# Shaping a minibinder against an NTP-PPase-like protein

The target is an NTP-PPase-like protein, or possibly one domain of it. The site lies near its N-terminus, where two short helices and their connecting loop expose a leucine, a proline and two methionines amid polar residues.

Target sequence: MSFGKAIKAARKAKGMSQLELAMELDVSPMSVCNWEREVSRPNLKLSQVIKDVLGVDVLGDSLFKTLKPLVEQWFVDRGLDKRDGSGQLEKLQEEVDELKQAYIEVNRAEEIDAVGDILVVLIGYCLQRGLDIEECLSVAYNVIKNRTGKVVNGVFVKDV

Starting binder, 74 residues: QIDIEELIEEVDDEEIKEAMREIYEKVKNNPKLRKYLKYYVEEALKDDGEDDDNYYSREEFLEFLSDLKEAVDR

The predicted pose of the binder on its target:
């Protein structure tokens, strides 16, 4: 759910007009309208107040939604969107190896970098293959949400 | 020291201007509600907003004013 849709849904659940929310937050009504239309975002201070008033975390949803198209544009700008995906598979293996090394070395900075690089590789692969990475995640979650099983040696083992 | 009543008269759209006049008469002695009318008046008077692709349709604007009018009538 996008941050603007989340604000609107929570506001309506409390029975508030955009004007009433604006008065509660001490902002212009235009600011509330623009947030719900997603043409602007509340700043960090207002994001905390919105979480307190509506229970909506606007920072979490917006970061991935903001960065994904920027990463895709990075690939497009370099003509990489036209590739067949095989290079990203090789790159994925490299980044997984780097993540394993960061884990062994207990190097948090390199661990963060490697996880981020894996995300970039997967976004690029999906772009190259005509996949929607958000739909891929949705499909995977729908498989696991009702999966039964047990934790064995720290790993979930599904029932047969 | 900007007089909101004078600003309302600068609004180009006659239906919006008349709605603002009607609300102004109800809120002129209420500084809090007058502040919120001023937001709408200032938005209506903005130039084309070259750096702001966000603008409001005439119908959306009339809905904003309707919300304010309802708040005043409570």
């Amino acid at each position: 759910m996008s941050f603007g849709k989340a604000i609107k849904a929570a506001r309506k659940a409390k029975g508030m007009s955009q004007l009433e929310l604006a008065m509660e937050l001490d902002v212009s009504p235009m600011s509330v309208c623009n947030w719900e239309r997603e043409v602007s975002r509340p700043n960090l201070k207002l994001s905390q107040v919105i979480k307190d008033v509506l229970g909506v975390d606007v920072l979490g949803d917006s970061l991935f939604k903001t960065l994904k198209p920027l990463v895709e544009q990075w690939f497009v700008d370099r003509g990489l969107d036209k590739r067949d995906g095989s290079g990203q598979l090789e790159k994925l293996q490299e980044e997984v190896d780097e993540l394993k090394q960061a884990y062994i070395e207990v190097n948090r900075a390199e661990e963060i970098d490697a996880v981020g690089d894996i995300l970039v590789v997967l976004i690029g692969y999906c772009l190259q293959r005509g996949l929607d990475i958000e739909e891929c995640l949705s499909v995977a979650y729908n498989v696991i949400k009702n999966r039964t099983g047990k934790v064995v040696n720290g790993v979930f083992v599904k029932d047969v | 020291q900007i007089d909101i009543e004078e600003l309302i008269e600068e609004v180009d759209d006659e239906e919006i201007k008349e709605a603002m006049r009607e609300i102004y008469e109800k809120v002129k002695n209420n500084p809090k509600l007058r502040k919120y009318l001023k937001y709408y008046v200032e938005e209506a008077l903005k130039d084309d907003g070259e750096d702001d692709d966000n603008y409001y349709s005439r119908e959306e604007f009339l809905e904003f004013l309707s919300d304010l009018k309802e708040a005043v009538d409570r």

The binder begins with Tyr36, Tyr39, Tyr40 and Glu43 of helix 3 lying across the target's Leu19, Ala22, Met23, Ser28, Pro29 and Met30. A loop carrying Tyr55 and Tyr56 reaches toward target Cys33, Asn34 and Arg37, while helix 4 adds Phe64 and Leu68.

Every structure and binding outcome here comes from computation, with no experimental measurement behind it. Each mutant is made from the best design so far and compared with it, and all mutations are in the binder.

## Mutant 1

Changing Tyr39 to His and Glu43 to Gly is predicted to diminish binding sharply. These helix 3 residues originally cover the target's Ser28, Pro29 and Met30, and the mutant cannot be placed reliably on the site. A smaller ring may cover the proline poorly, and glycine tends to loosen helices, but either could be responsible.

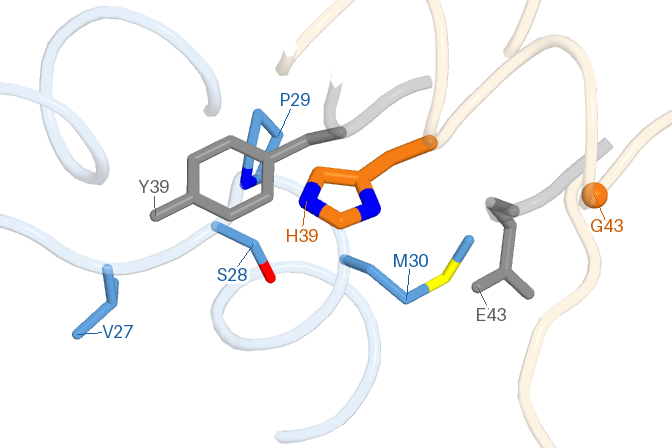
Tyr39 to His and Glu43 to Gly near target Ser28, Pro29 and Met30, with old side chains gray, new ones orange and target residues blue. Here and below, any dashes link polar atoms that lie close in one sampled model; the text follows the consensus of the predictions, so the two can differ.

## Mutant 2

With Tyr39 to Arg and Glu43 to Tyr, the design ranks far lower. Again no trustworthy complex emerges. Arginine may be a poor substitute for a flat ring against target Pro29, or the new tyrosine may crowd target Met30. The starting design stays.

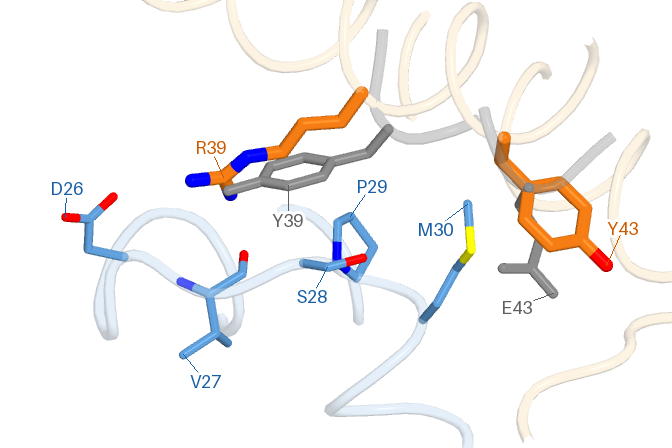
Tyr39 to Arg and Glu43 to Tyr beside target Ser28, Pro29 and Met30.

## Mutant 3

Tyr56 to Phe leaves predicted affinity about the same. This loop residue gives up its hydrogen bond to target Asn34 but still rests against Met30, Cys33 and Arg37. The ring therefore seems to matter more than the hydroxyl. The mutation is not kept.

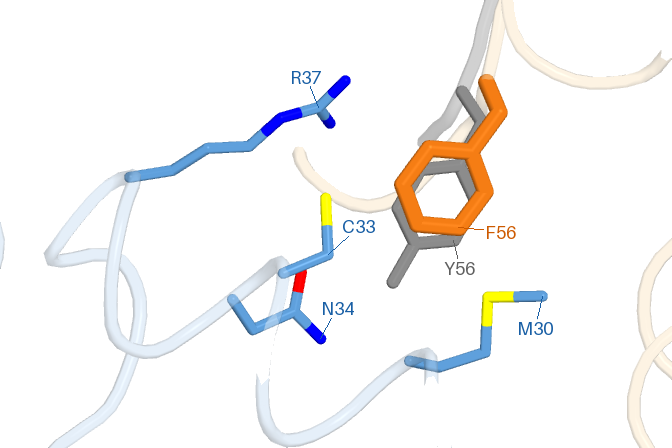
Tyr56 to Phe among target Met30, Cys33, Asn34 and Arg37.

## Mutant 4

Lys32 to Arg, together with Phe64 to His, is predicted to boost binding. In helix 3, the lysine only grazes target Met23, whereas arginine hydrogen-bonds to its backbone. In helix 4, histidine trades phenylalanine's contacts with target Met30 and Cys33 for packing and a hydrogen bond with Gln18, a polar partner suited to its ring nitrogens.

Binder Tyr40 also reaches target Leu19, while the loop loses its hydrogen bonds to target Asn34. The credit cannot be divided, and both mutations carry forward.

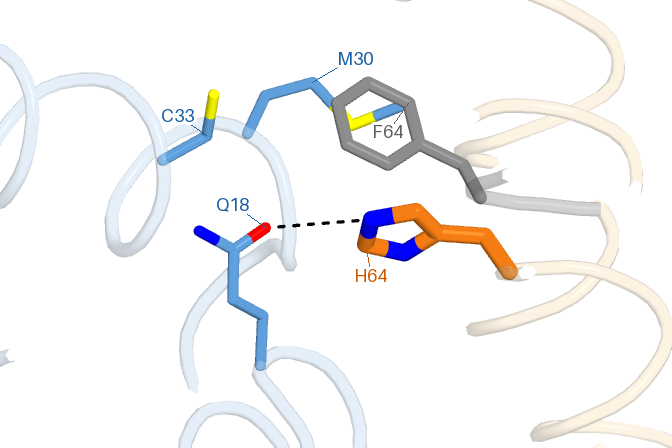
Phe64 to His with target Gln18, Met30 and Cys33.

## Mutant 5

Combining Glu43 to Asp, Tyr56 to Ile and Glu60 to Arg makes predicted affinity much lower. The model no longer settles on a binding position. The mutations shorten one side chain touching target Met30, remove a ring over Met30 and Cys33, and replace the salt-bridge partner of target Arg37 with a like charge. Any of these could contribute.

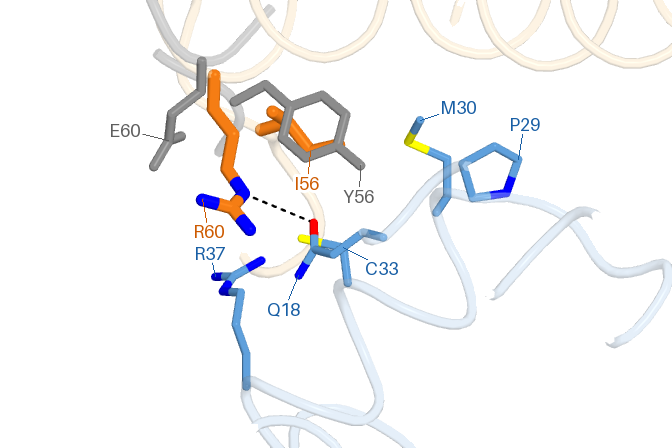
Tyr56 to Ile and Glu60 to Arg near target Met30, Cys33 and Arg37.

## Mutant 6

This mutant takes Arg32 to Leu, Leu33 to Trp and Tyr40 to Trp, all in helix 3, and the modelled interface deteriorates. Leu32 and Trp33 both contact target Met23, but the arginine's hydrogen bond is gone. Trp40 keeps target Pro29 and Met30 while losing Leu19, and binder Tyr36 loses its hold on target Ala22. Extra hydrophobic bulk apparently fails to repay those losses.

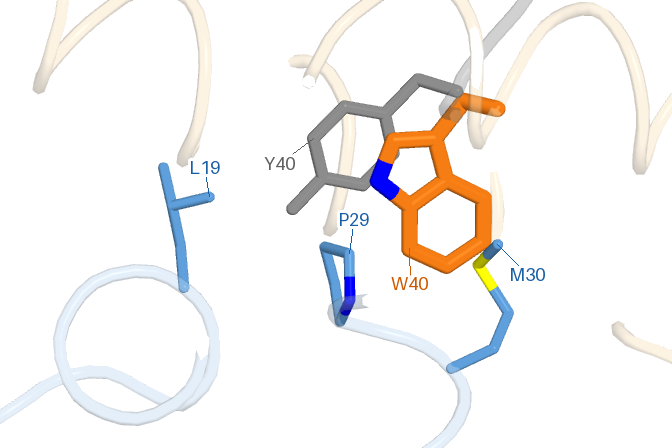
Tyr40 to Trp alongside target Leu19, Pro29 and Met30.

## Mutant 7

Asp53 to Pro with Tyr55 to Ser ranks about level with the best design so far. The backbone hydrogen bond to target Arg37 passes from position 55 to Pro53, and Ser55 only brushes that arginine. Because the bond uses the main chain, the loop may be able to supply it from several positions. Neither mutation is retained.

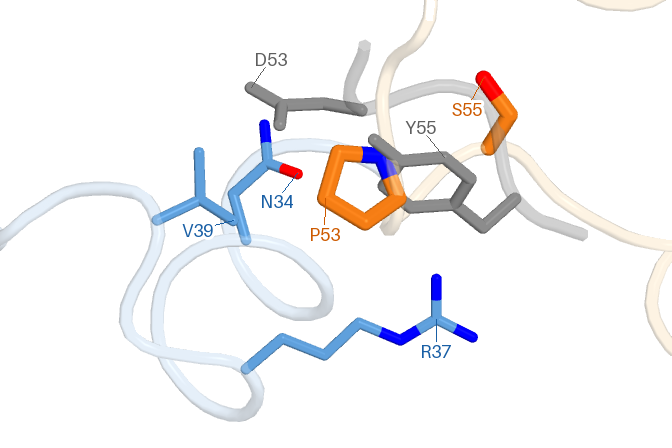
Tyr55 to Ser and Asp53 to Pro near target Asn34, Arg37 and Val39.

## Mutant 8

With Asp12 to Glu, Glu43 to Ala and Ala71 to Tyr, the modelled interface improves. Tyr71 reaches from helix 4 to target Met23, where alanine makes no lasting contact, and aromatic rings generally pair well with methionine. Ala43 only skims target Met30, but it favors a helix and removes a charge from beside that nonpolar side chain. Loop position 12 stays out of contact.

Tyr71 is a plausible source of the gain, though it is not tested alone. All three mutations are kept.

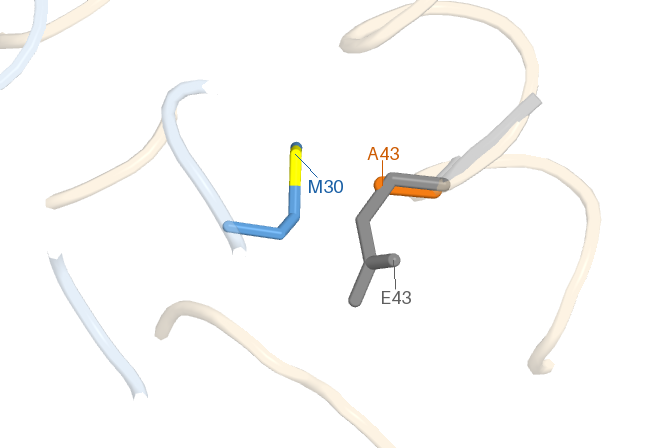
Glu43 to Ala next to target Met30.

## Mutant 9

Leu68 to Phe gives higher predicted affinity. Both side chains sit against target Leu19, but the broader ring may fill the space beside helix 4 better. Binder Arg32 and Leu33 now pack against target Met23, and binder Asp67 meets target Ser17, although Tyr40 loses touch with Leu19. This gain belongs to a single mutation, and Phe68 joins the best design so far.

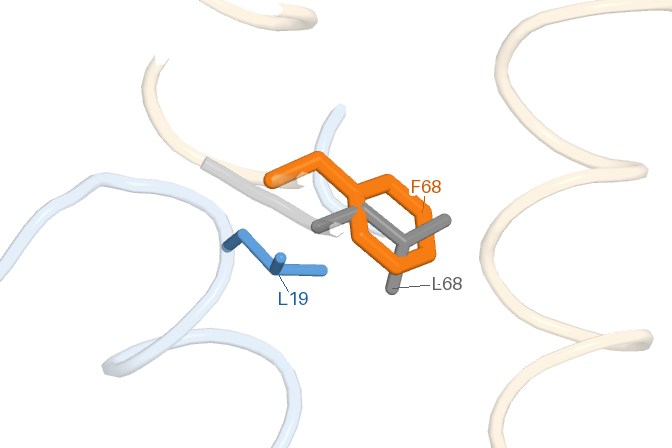
Leu68 to Phe against target Leu19.

## Mutant 10

Tyr40 to His plus Tyr71 to Trp is predicted to diminish binding greatly. Beforehand, Tyr40 covers target Pro29 and Met30, and Tyr71 spans Leu19, Glu20 and Met23. Afterward, the binder's placement is too uncertain to read contacts from. Histidine may be too small and polar for its spot, or tryptophan too large for the other.

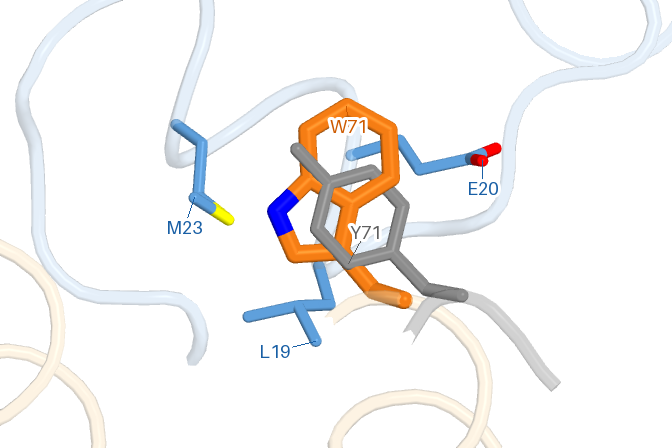
Tyr71 to Trp by target Leu19, Glu20 and Met23.

## Mutant 11

The combination of Tyr39 to Asn, Tyr56 to Trp and Arg74 to Tyr ranks much lower. It yields no dependable complex. At stake are the ring on target Pro29, Tyr56's contacts with target Gln18, Met30 and Cys33, and the C-terminal arginine's salt bridge to target Glu20. Replacing Tyr39 again accompanies a collapse, though never as the only mutation.

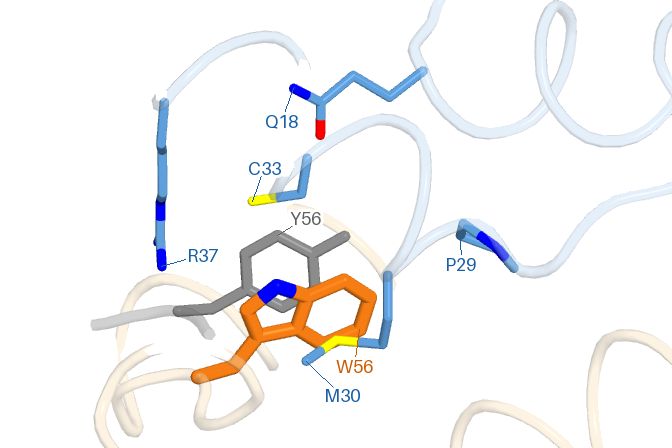
Tyr56 to Trp near target Gln18, Met30 and Cys33.

## Mutant 12

Gly49 to Asp makes no appreciable difference to predicted binding. Neither residue holds a contact with the target from this loop position, so the added charge presumably faces solvent. Glycine stays.

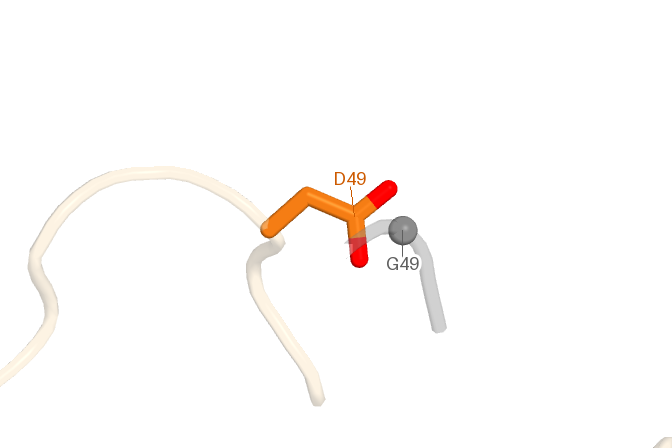
Gly49 to Asp, with no target residue close enough to draw.

## Mutant 13

Taking Leu33 to Phe, Ala43 to Ser and Phe68 to Trp makes the modelled interface deteriorate badly. The larger side chains keep their target partners, Met23 for position 33 and Leu19 for position 68, while serine barely reaches Met30. Elsewhere in helix 4, Asp67 leaves target Ser17 and Tyr71 leaves Met23. The added bulk may be nudging that helix out of place.

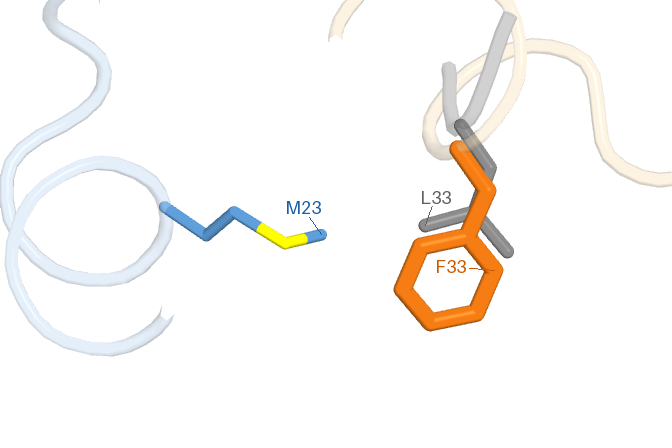
Leu33 to Phe beside target Met23.

## Mutant 14

For Tyr40 to Trp, Tyr55 to His and Phe68 to Leu, predicted affinity is far lower. Trp40 still covers target Pro29 and Met30, but His55 abandons the tyrosine's contacts with Met30, Asn34 and Arg37. Binder Tyr56 shifts toward target Asn34 and Arg37, and both it and His64 let go of Gln18. Leu68 keeps target Leu19 but undoes an earlier gain, which probably explains part of the drop.

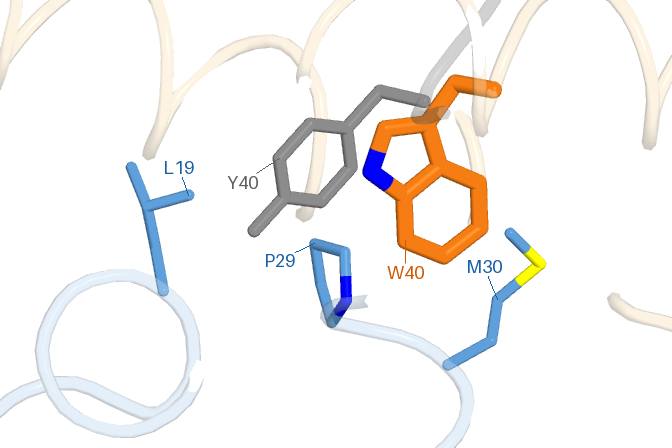
Tyr40 to Trp with target Leu19, Pro29 and Met30.

## Mutant 15

Arg34 to Glu in helix 3 and Phe61 to Trp in helix 4 are together predicted to boost binding. Neither position has a steady target contact, before or after. Binder Tyr55 gains target Cys33 but loses its backbone hydrogen bond to Arg37, and binder Glu60 loses its salt bridge to that arginine. These contacts do not explain the gain, which might arise within the binder's own fold. Both mutations carry forward.

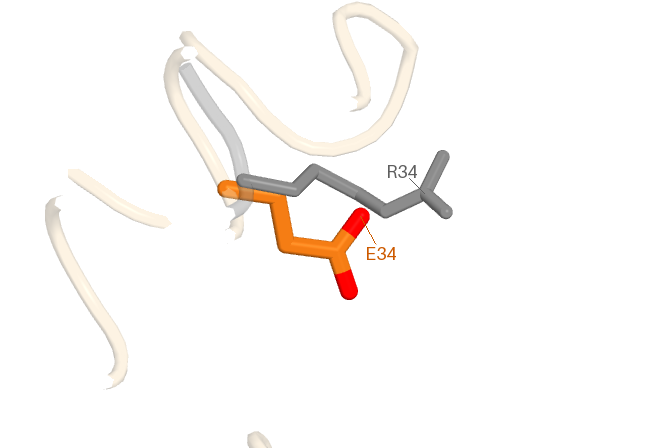
Arg34 to Glu, with no target residue near enough to show.

## Mutant 16

A mutant carrying Tyr55 to Phe, Tyr56 to Met and Arg74 to Thr ranks lower. Phe55 moves from target Met30 and Cys33 to Asn34 and Arg37. Met56 only grazes Met30 and Cys33 and loses the tyrosine's hydrogen bond to target Gln18, while Thr74 cannot keep the salt bridge to target Glu20. New polar contacts from binder Lys35 and His64 apparently do not compensate.

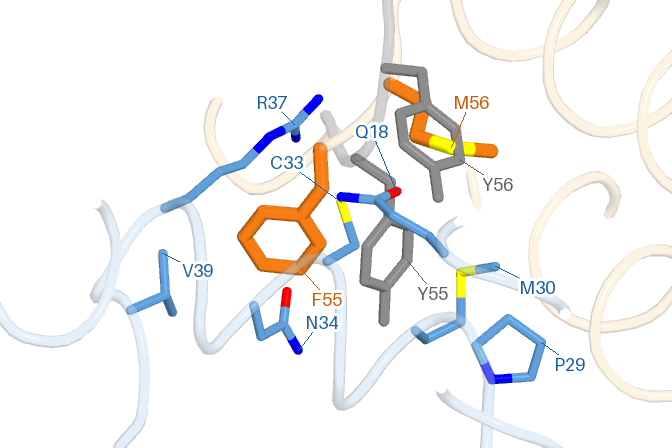
Tyr55 to Phe and Tyr56 to Met around target Gln18, Met30, Cys33, Asn34 and Arg37.

## Mutant 17

With Tyr36 to Phe and Ala43 to Ser, predicted affinity is sharply lower. Phe36 preserves the packing on target Leu19, Ala22, Met23 and Pro29 but loses hydrogen bonds to the backbone of Ala22 and Val27. That suggests the hydroxyl anchors helix 3. However, Ser43, which still touches target Met30, also appears in the steep drop of mutant 13 and may share the responsibility.

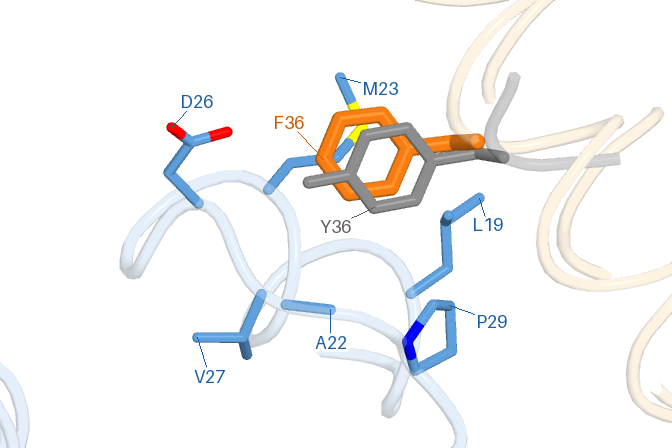
Tyr36 to Phe among target Leu19, Ala22, Met23, Val27 and Pro29.

## Mutant 18

Tyr40 to Leu and Phe68 to Tyr cause the modelled interface to deteriorate severely. Leucine keeps target Pro29 but misses Met30. Tyr68 stays on target Leu19, bringing a hydroxyl into a nonpolar contact. Binder Arg32 and Leu33 also stop packing on target Met23, and Tyr36 loses its hydrogen bond to target Ala22, suggesting that helix 3 sits less snugly.

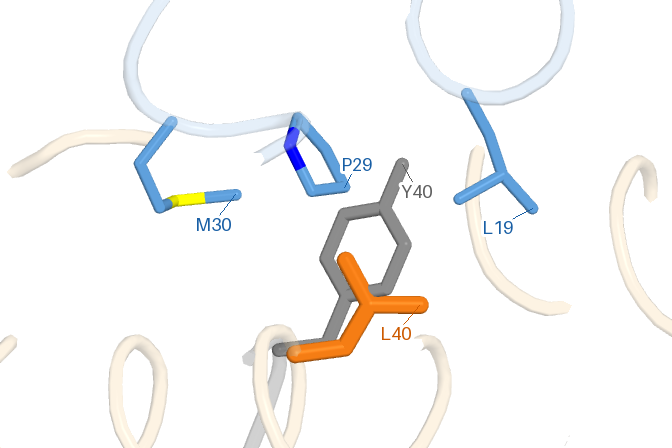
Tyr40 to Leu near target Leu19, Pro29 and Met30.

## What this target wants

The best design overall is mutant 15, which ranks far higher than the start and has a confidently predicted interface. It carries Asp12 to Glu, Lys32 to Arg, Arg34 to Glu, Glu43 to Ala, Phe61 to Trp, Phe64 to His, Leu68 to Phe and Ala71 to Tyr.

Final sequence: QIDIEELIEEVEDEEIKEAMREIYEKVKNNPRLEKYLKYYVEAALKDDGEDDDNYYSREEWLEHLSDFKEYVDR

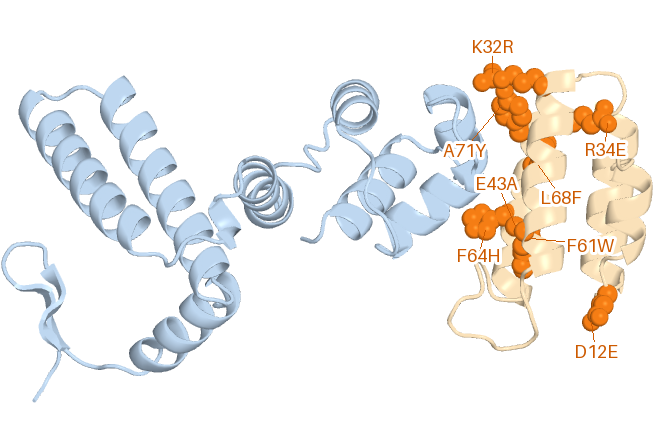
The final complex, with the target pale blue, the binder pale orange and side chains that differ from the start as orange spheres.

The predictions favor aromatic rings of the right size over the target's nonpolar patch. In helix 3, that means Tyr36, which both packs and hydrogen-bonds to the target backbone, and Tyr39 and Tyr40 around target Pro29. Every mutant replacing one of these ranks lower, though always with other mutations present. Beside target Met30, a small alanine suits position 43.

In helix 4, the clearest preference is for phenylalanine over leucine at 68, against target Leu19, with Tyr71 extending the cover to Met23. Loop position 56 appears to need a six-membered ring over target Met30 and Cys33, and its hydroxyl is dispensable in the starting design. Around the rim, the favored designs pair binder Arg32 with target Asp26 and the Met23 backbone, His64 with target Gln18, and Arg74 with target Glu20.

The predictions argue against combinations that put tryptophan at 33, 40, 56, 68 or 71, introduce serine at 43, or strip rings from the central tyrosine positions. They favor a close fit on target Leu19, Met23, Pro29 and Met30, edged with well-placed polar partners.